Scientist: The target is a STAS/SEC14 domain-containing protein, and the binder is a nanobody.

The target sequence is: MNLNPPHNLPSNFKLEKVLETNIGIIYFYGNIVVVEAKEGTTVSHKSGFSTLLQGLAYLGTKPWVYIAHRVQSYSVKPTDYKYLNKVTTLKAMVVVAYSDIARSNAELESKFCKKPFAVFDDLTLAAIWGKQFIK

The starting binder is: QVQLVEYGGGSVQAGGYLRLSCVASGSTSSILAIGWYRQAPGKERELVASIDHEGGTDYADSVKGRFTISRDNAKNTVYLQMNSLKPEDTAVYYCAALSLNDTLTLYWGQGTQVTVSS

Predicted structure:
């Protein structure tokens, strides 16, 4: 299956799957999972269980990295990190944020995440950083 | 841990109907969502419908208006009512449960065959 990647990532990050979900679009660059939520969406357990079920069904037992690519303005409920913290195959979380406000929000969220957590303003740097946790 | 068994598969003519059951056992109170997947020969497994522990539902576009997912908590059973069946609905149907105990884990049933003839 030929997929046209929407991101300017290095060629060693091959887009293998795209899921369109109620909360947004999930791009699978192998085990590097880029999530782009819809503008105005509150990402929470109530809006996310179907999406999480689909993502875990695709990934199986493979270790993976979650990149929250925040190109749109949306809300995240920090207490819902308790679900992600319980996913043993999830090895790291990365937020890509492009404003000072978005970076501050991500720093607050990091306090609720028990996985290795980083914030970048560049998707390529985020992917490279995350990849070290699944090799 | 959670175990899932699917029932209700079989052969029907196009335009017919079937009702699938997914019976859960084990740590059923830890189940957050159950989904029905299907896999036709040579194709990837795809989500058909899901229902979460609060009753929220989601459907694939290809089945909206024809399939209905529902839950009977007293029987630890999730149903998929399949109406207006088409030959392209032919597949093995699996249920999957997203469960939270010490970890968040996805459990799978063994599958049940649905065959729709024209």
């Amino acid at each position: 299956m030929n997929l046209n990647p929407p991101h300017n990532l290095p060629s060693n990050f091959k887009l293998e799957k795209v899921l369109e979900t109620n909360i947004g679009i999930i791009y699978f660059y192998g085990n590097i999972v880029v999530v782009e939520a819809k503008e105005g969406t509150t990402v929470s357990h109530k809006s996310g269980f179907s999406t999480l079920l689909q993502g875990l069904a695709y990934l199986g037992t493979k270790p993976w990295v979650y990149i929250a690519h925040r190109v749109q303005s949306y809300s995240v409920k920090p207490t819902d990190y308790k679900y992600l913290n319980k996913v043993t195959t999830l090895k790291a979380m990365v937020v890509v944020a492009y404003s000072d406000i978005a970076r501050s929000n991500a720093e607050l969220e990091s306090k609720f995440c028990k996985k290795p957590f980083a914030v970048f303003d560049d998707l390529t740097l985020a992917a490279i950083w995350g990849k070290q946790f699944i090799k | 841990q959670v175990q899932l068994v699917e029932y209700g598969g079989g052969s029907v003519q196009a335009g017919g109907y079937l009702r699938l059951s997914c019976v859960a056992s084990g740590s059923t109170s830890s189940i957050l969502a159950i989904g029905w997947y299907r896999q036709a020969p040579g194709k990837e497994r795809e989500l058909v419908a899901s229902i979460d522990h609060e009753g929220g539902t989601d459907y694939a576009d290809s089945v909206k208006g024809r399939f209905t997912i529902s839950r009977d908590n007293a029987k630890n059973t999730v149903y998929l009512q399949m109406n207006s069946l088409k030959p392209e609905d032919t597949a093995v149907y699996y249920c999957a449960a997203l469960s939270l105990n010490d970890t968040l884990t996805l459990y799978w049933g063994q599958g049940t065959q649905v065959t729709v003839s024209s």

Where do they meet?

Colleague: At a mostly helical site, where target F49, L52, L53, L56 and A57 offer a hydrophobic surface, alongside polar S50 and Q54 and a stretch from Y83 to T88. Numbering is sequential along each chain, with no antibody scheme. Every structure and every gain, loss or neutral effect here is computed rather than measured. Each mutant is built on and compared with the best design so far, the incumbent.

Scientist: Binder L98, in CDR3, rests against target L52. True or false: L98H would boost predicted affinity.

Colleague: False; predicted affinity falls steeply, and the mutant has no reliable placement on the target. A polar ring probably makes a poor partner for the target's leucine.

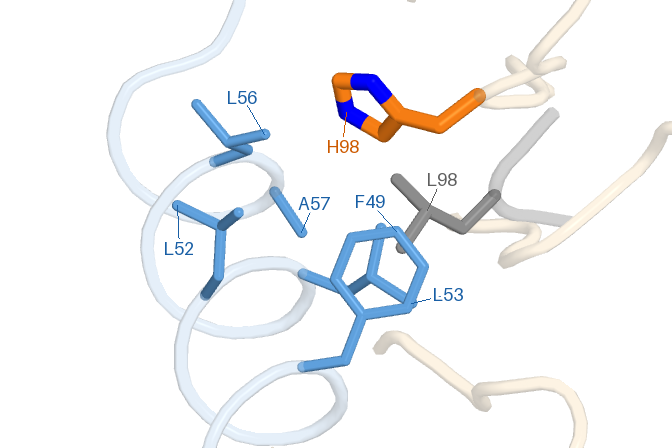
L98H near target F49, L52, L53, L56 and A57, with the old side chain gray, the new one orange and target residues blue. Throughout, dashed lines are the polar contacts of just the one model drawn; some don't hold up in repeat predictions, and the text doesn't count them.

Scientist: Binder S50, in CDR2, only grazes the target's own S50. Rate S50W, together with L98M at the contact with target L52, as positive, negative or null for predicted affinity.

Colleague: Negative, most likely, and strongly so. No convincing complex emerges. Tryptophan may be too bulky, or flexible methionine may fit less snugly than leucine, but their effects can't be separated.

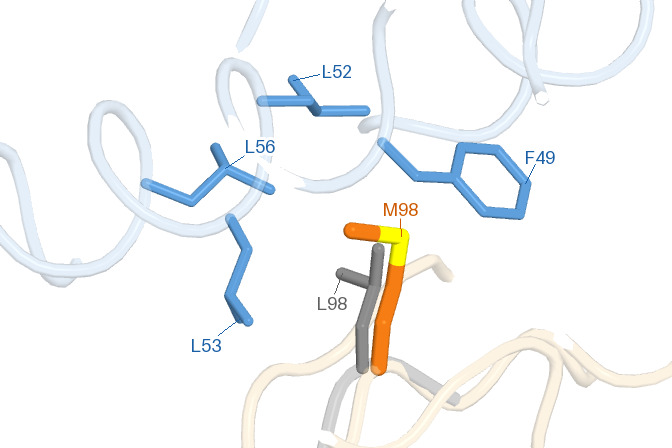
L98M beside target F49, L52, L53 and L56.

Scientist: Binder D58, in CDR2, touches and hydrogen-bonds to target S50, while binder T103, in CDR3, meets target T88. I'm deciding whether to order D58N with T103G. Is it expected to bind better or worse than the incumbent?

Colleague: Worse; predicted binding drops. N58 still touches target S50 but loses the hydrogen bond, and G103 merely brushes target K86. Binder L104 also leaves target L52. New contacts, from binder L47 to target S50 and binder D52 and L98 to target F49, don't compensate. The cost could come from the amide being a weaker acceptor than the carboxylate, or from glycine loosening the loop.

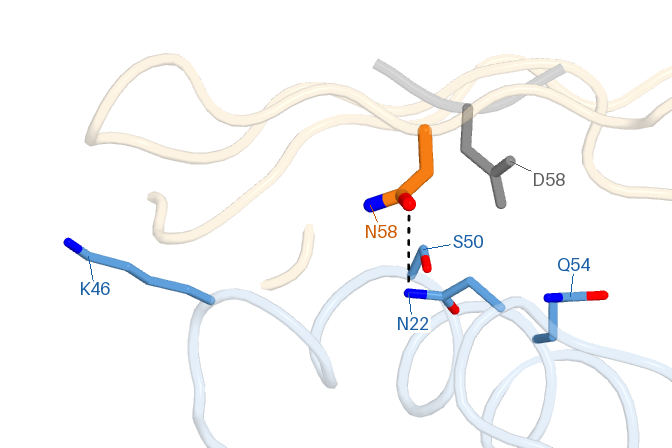
D58N with target N22, K46, S50 and Q54.

Scientist: Say we engineer in L98Y, replacing the leucine against target L52. Gain, loss or no real change in predicted binding?

Colleague: Loss, a large one, with no dependable binding position. Tyrosine's broad ring and hydroxyl may be hard to accommodate there.

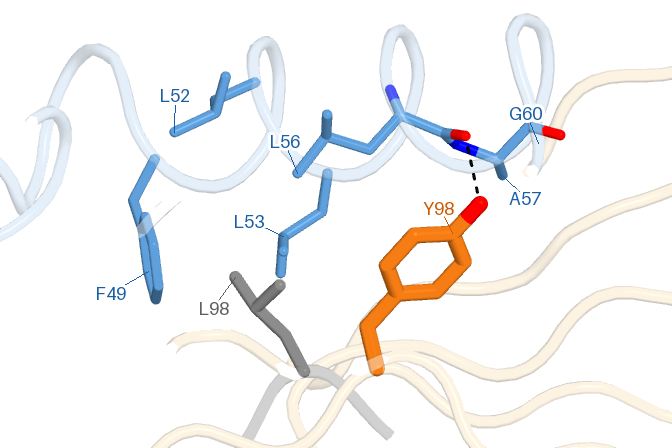
L98Y among target F49, L52, L53, L56, A57 and G60.

Scientist: Following L98F, which offers target L52 a ring without the hydroxyl, how does the binder compare with the incumbent?

Colleague: It is predicted to bind far worse, and its placement is again uncertain. So the hydroxyl alone is unlikely to explain tyrosine's result, and size or shape probably matters.

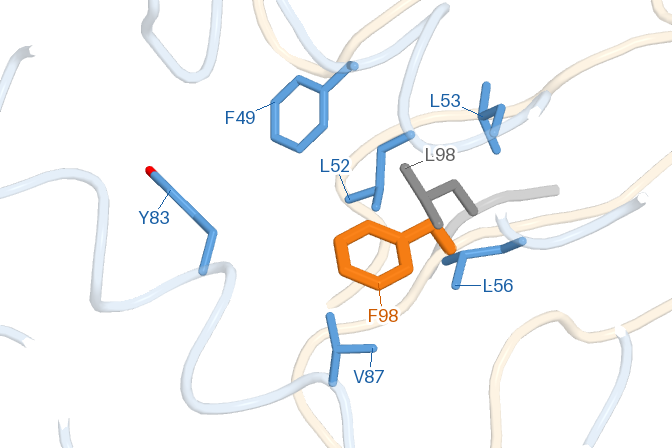
L98F with target F49, L52, L53, L56, Y83 and V87.

Scientist: Tell me what L98T, a smaller side chain facing target L52, does to predicted affinity.

Colleague: Lowers it sharply, leaving no well-defined complex. Threonine is shorter and more polar, so I infer that this position needs leucine's reach and shape as well as its hydrophobicity. The starting design remains the incumbent.

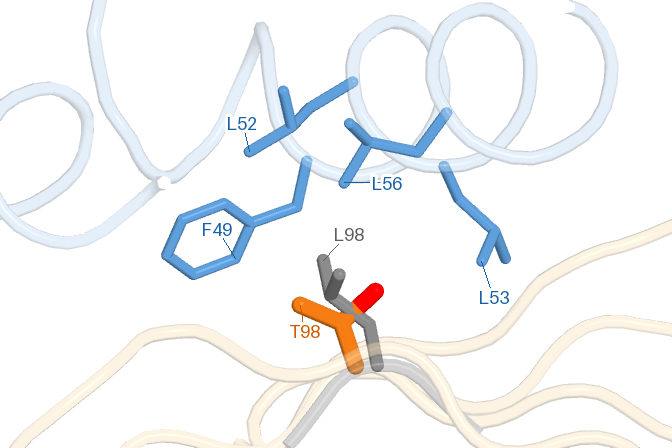
L98T beside target F49, L52, L53 and L56.

Scientist: In the binder's CDR3, N101 has no lasting target contact. L104 lies against target L52, K86 and V87, and shares a backbone-to-backbone hydrogen bond with K86. True or false: N101R with L104N would boost predicted affinity.

Colleague: False; it goes down. Neither new residue holds a steady contact, and binder T103 loses target T88. Binder D52 and L98 do reach target F49, and binder E54 hydrogen-bonds to target H45. Losing the hydrophobic anchor at 104 is a plausible cause, though the arginine may contribute.

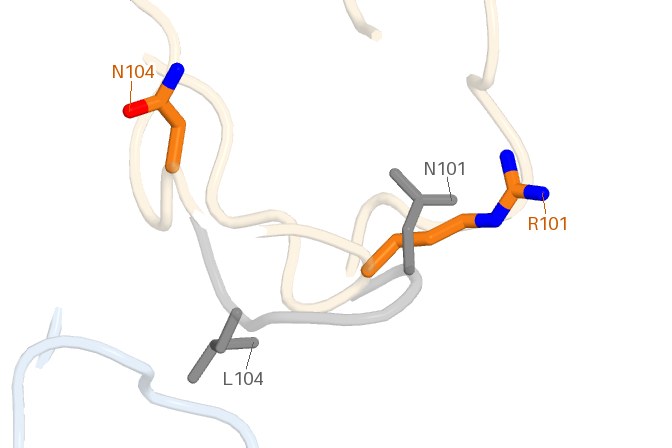
L104N and N101R, with the old binder laid onto the new pose and no target residue close enough to draw.

Scientist: Take that same leucine, touching target L52, K86 and V87. Rate L104I as positive, negative or null for predicted affinity.

Colleague: Positive, most likely, and this mutant becomes the incumbent. I104 keeps target K86 and V87 and the backbone bond, while giving up L52. Binder A33 now meets target F49, binder E54 leans on target K46, and the S50 residues of the two chains hydrogen-bond. In exchange, binder L32 leaves target Y83, and hydrogen bonds disappear between binder Y37 and the target L53 backbone, and between binder D58 and target S50. Isoleucine branches close to the backbone and favors extended conformations, so it may steady the pairing with K86. The contacts alone don't settle it.

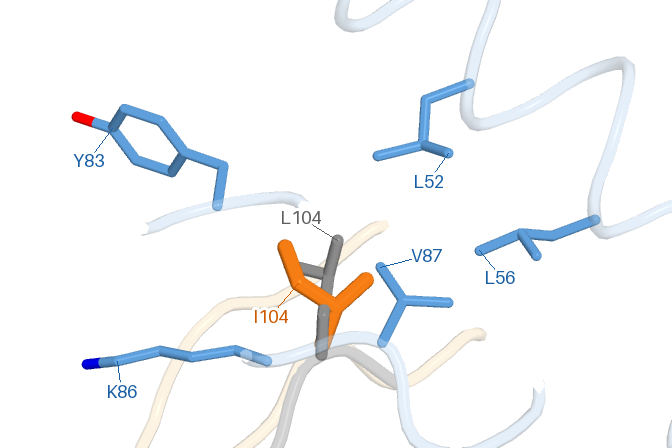
L104I with target L52, L56, Y83, K86 and V87.

Scientist: Binder L32, in CDR1, sits against target F49. If I order L32F, should I expect better or worse binding than the incumbent's?

Colleague: Worse; predicted binding drops a long way, and no trustworthy arrangement appears. Aromatic rings can pair well, but they need room and a suitable angle, which may be missing here.

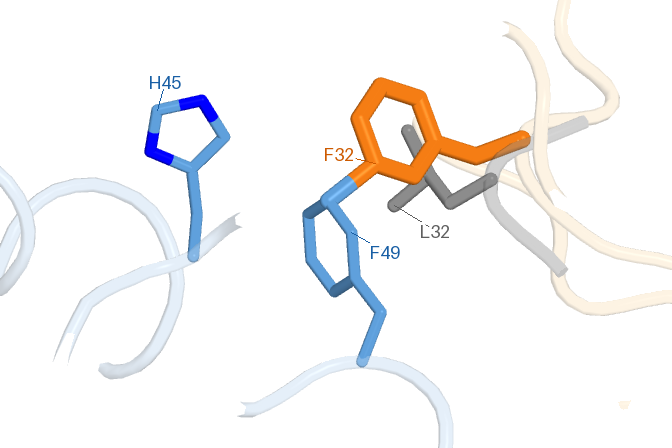
L32F near target H45 and F49.

Scientist: Binder H53, in CDR2, also touches target F49, and binder I104 holds target K86 and V87. Say we engineer in H53F and I104Q. Gain, loss or no real change?

Colleague: A large predicted loss, with the complex too uncertain to read contacts from. Polar glutamine may undo the hydrophobic fit at 104, or phenylalanine may sit badly against target F49. Neither substitution can be singled out.

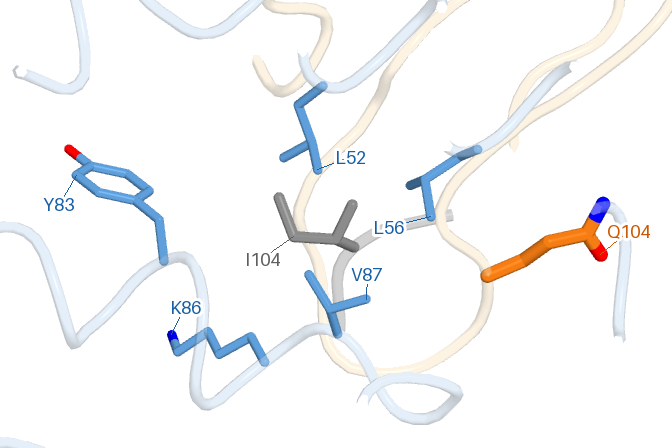
I104Q, with the mutant laid onto the earlier design's pose, near target L52, L56, Y83, K86 and V87.

Scientist: Binder L100, in CDR3, nestles against target Y83 and K86. Following L100Y, plus L32F at the target F49 contact, how does the binder compare with the incumbent?

Colleague: Its modelled binding is far worse, and it has no settled position. L32F already does that alone, so this says little about tyrosine at 100.

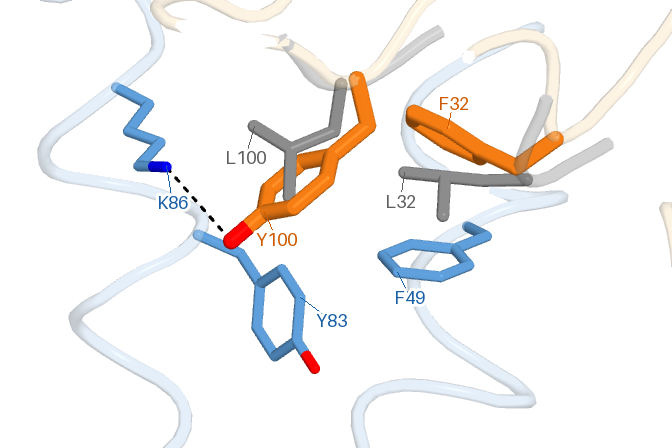
L100Y and L32F with target F49, Y83 and K86.

Scientist: In the current incumbent, binder L98 touches target F49, L52 and L53, and binder L100 still meets target Y83 and K86. Tell me what L98F with L100W does to predicted affinity.

Colleague: Lowers it greatly, with no credible bound arrangement. Crowding is a reasonable guess. Since L98F alone is so damaging in the starting design, we can't assign blame to the tryptophan.

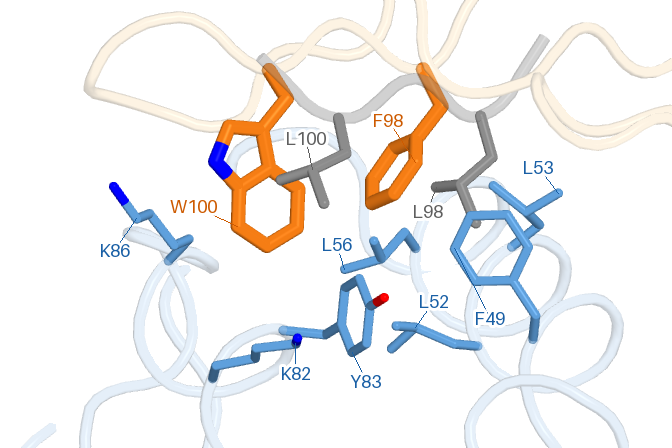
L98F and L100W among target F49, L52, L53, L56, K82, Y83 and K86.

Scientist: H53N replaces the binder's ring against target F49, and I104L restores leucine beside target K86 and V87. True or false: together they would boost predicted affinity.

Colleague: False; it declines. N53 only skims target F49. L104 keeps isoleucine's contacts and regains target L52, and binder L106 picks up target L53. The decline fits the earlier preference for isoleucine, though reduced contact with F49 may matter too. Added contacts don't guarantee a better design.

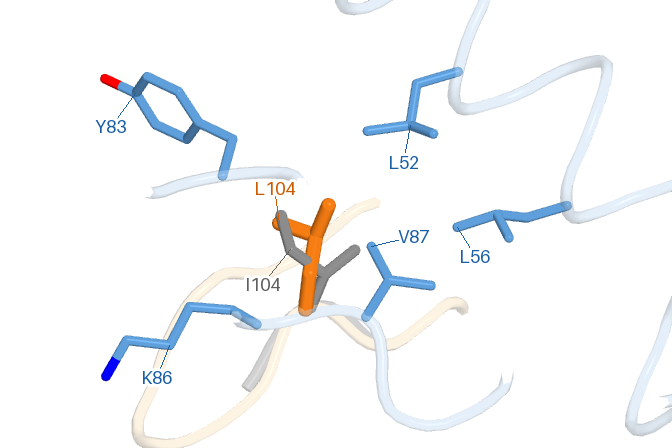
I104L with target L52, L56, Y83, K86 and V87.

Scientist: Binder N101 makes just a glancing contact with target K86 in the incumbent. Rate N101F as positive, negative or null for predicted affinity.

Colleague: Null, most likely, so it isn't carried forward. F101 finds no stable partner, and binder D58 loses a hydrogen bond to target Q54. Position 101 probably faces solvent, where a larger hydrophobic group has little to offer.

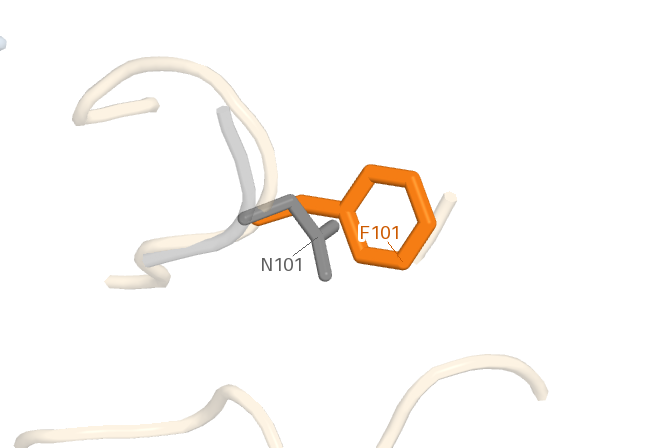
N101F, with no target residue close enough to draw.

Scientist: In the binder's CDR2, G56 has no consistent target contact, and D58 has that hydrogen bond to target Q54. I'm considering ordering G56F with D58E. Is it expected to bind better or worse than the incumbent?

Colleague: Better; predicted binding improves, and both substitutions are kept. E58 hydrogen-bonds to target S50, Q54 and the backbone of N22, and also rests against N22. F56 just brushes target K46, while binder L106 gains target L53. Glutamate's extra methylene plausibly lets the carboxylate reach polar groups that aspartate can't span. Still, replacing glycine could also stiffen the loop, so the credit belongs to the pair.

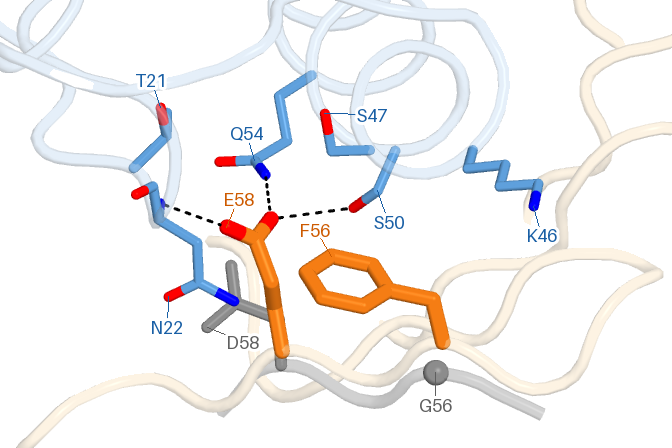
D58E and G56F with target T21, N22, K46, S47, S50 and Q54.

Scientist: Which design comes out best overall?

Colleague: The one carrying G56F, D58E and L104I. It is predicted to bind far better than the start, with a confidently modelled interface.

Its sequence is: QVQLVEYGGGSVQAGGYLRLSCVASGSTSSILAIGWYRQAPGKERELVASIDHEGFTEYADSVKGRFTISRDNAKNTVYLQMNSLKPEDTAVYYCAALSLNDTITLYWGQGTQVTVSS

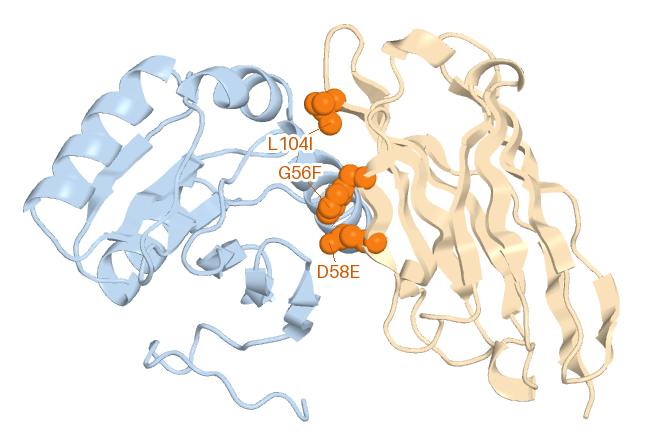
The whole final complex, with the target pale blue, the binder pale orange and the side chains from G56F, D58E and L104I as orange spheres.

Scientist: So what does this target want from a binder?

Colleague: The predictions favor closely fitted aliphatic side chains over its hydrophobic surface. Binder L98 covers target F49, L52 and L53, and binder L106 covers target L53, L56 and A57. Binder L32, A33 and H53 surround target F49. Binder L100 meets target Y83 and K86, binder T103 meets target T88, and position 104 does best with isoleucine, its backbone bonded to target K86.

At the polar edge, they favor binder E58 reaching target N22, S50 and Q54, in company with binder F56. The framework takes part too, though no substitution probes it: binder Y37 and W108 touch target A57, binder L47 touches target Q54, and binder E44 forms a salt bridge with target K17.

They argue against rings or threonine at binder position 98 and phenylalanine at 32. Polar residues at 104 and replacements for H53 also look risky, though that evidence comes only from paired substitutions, and phenylalanine at 101 brings no predicted benefit.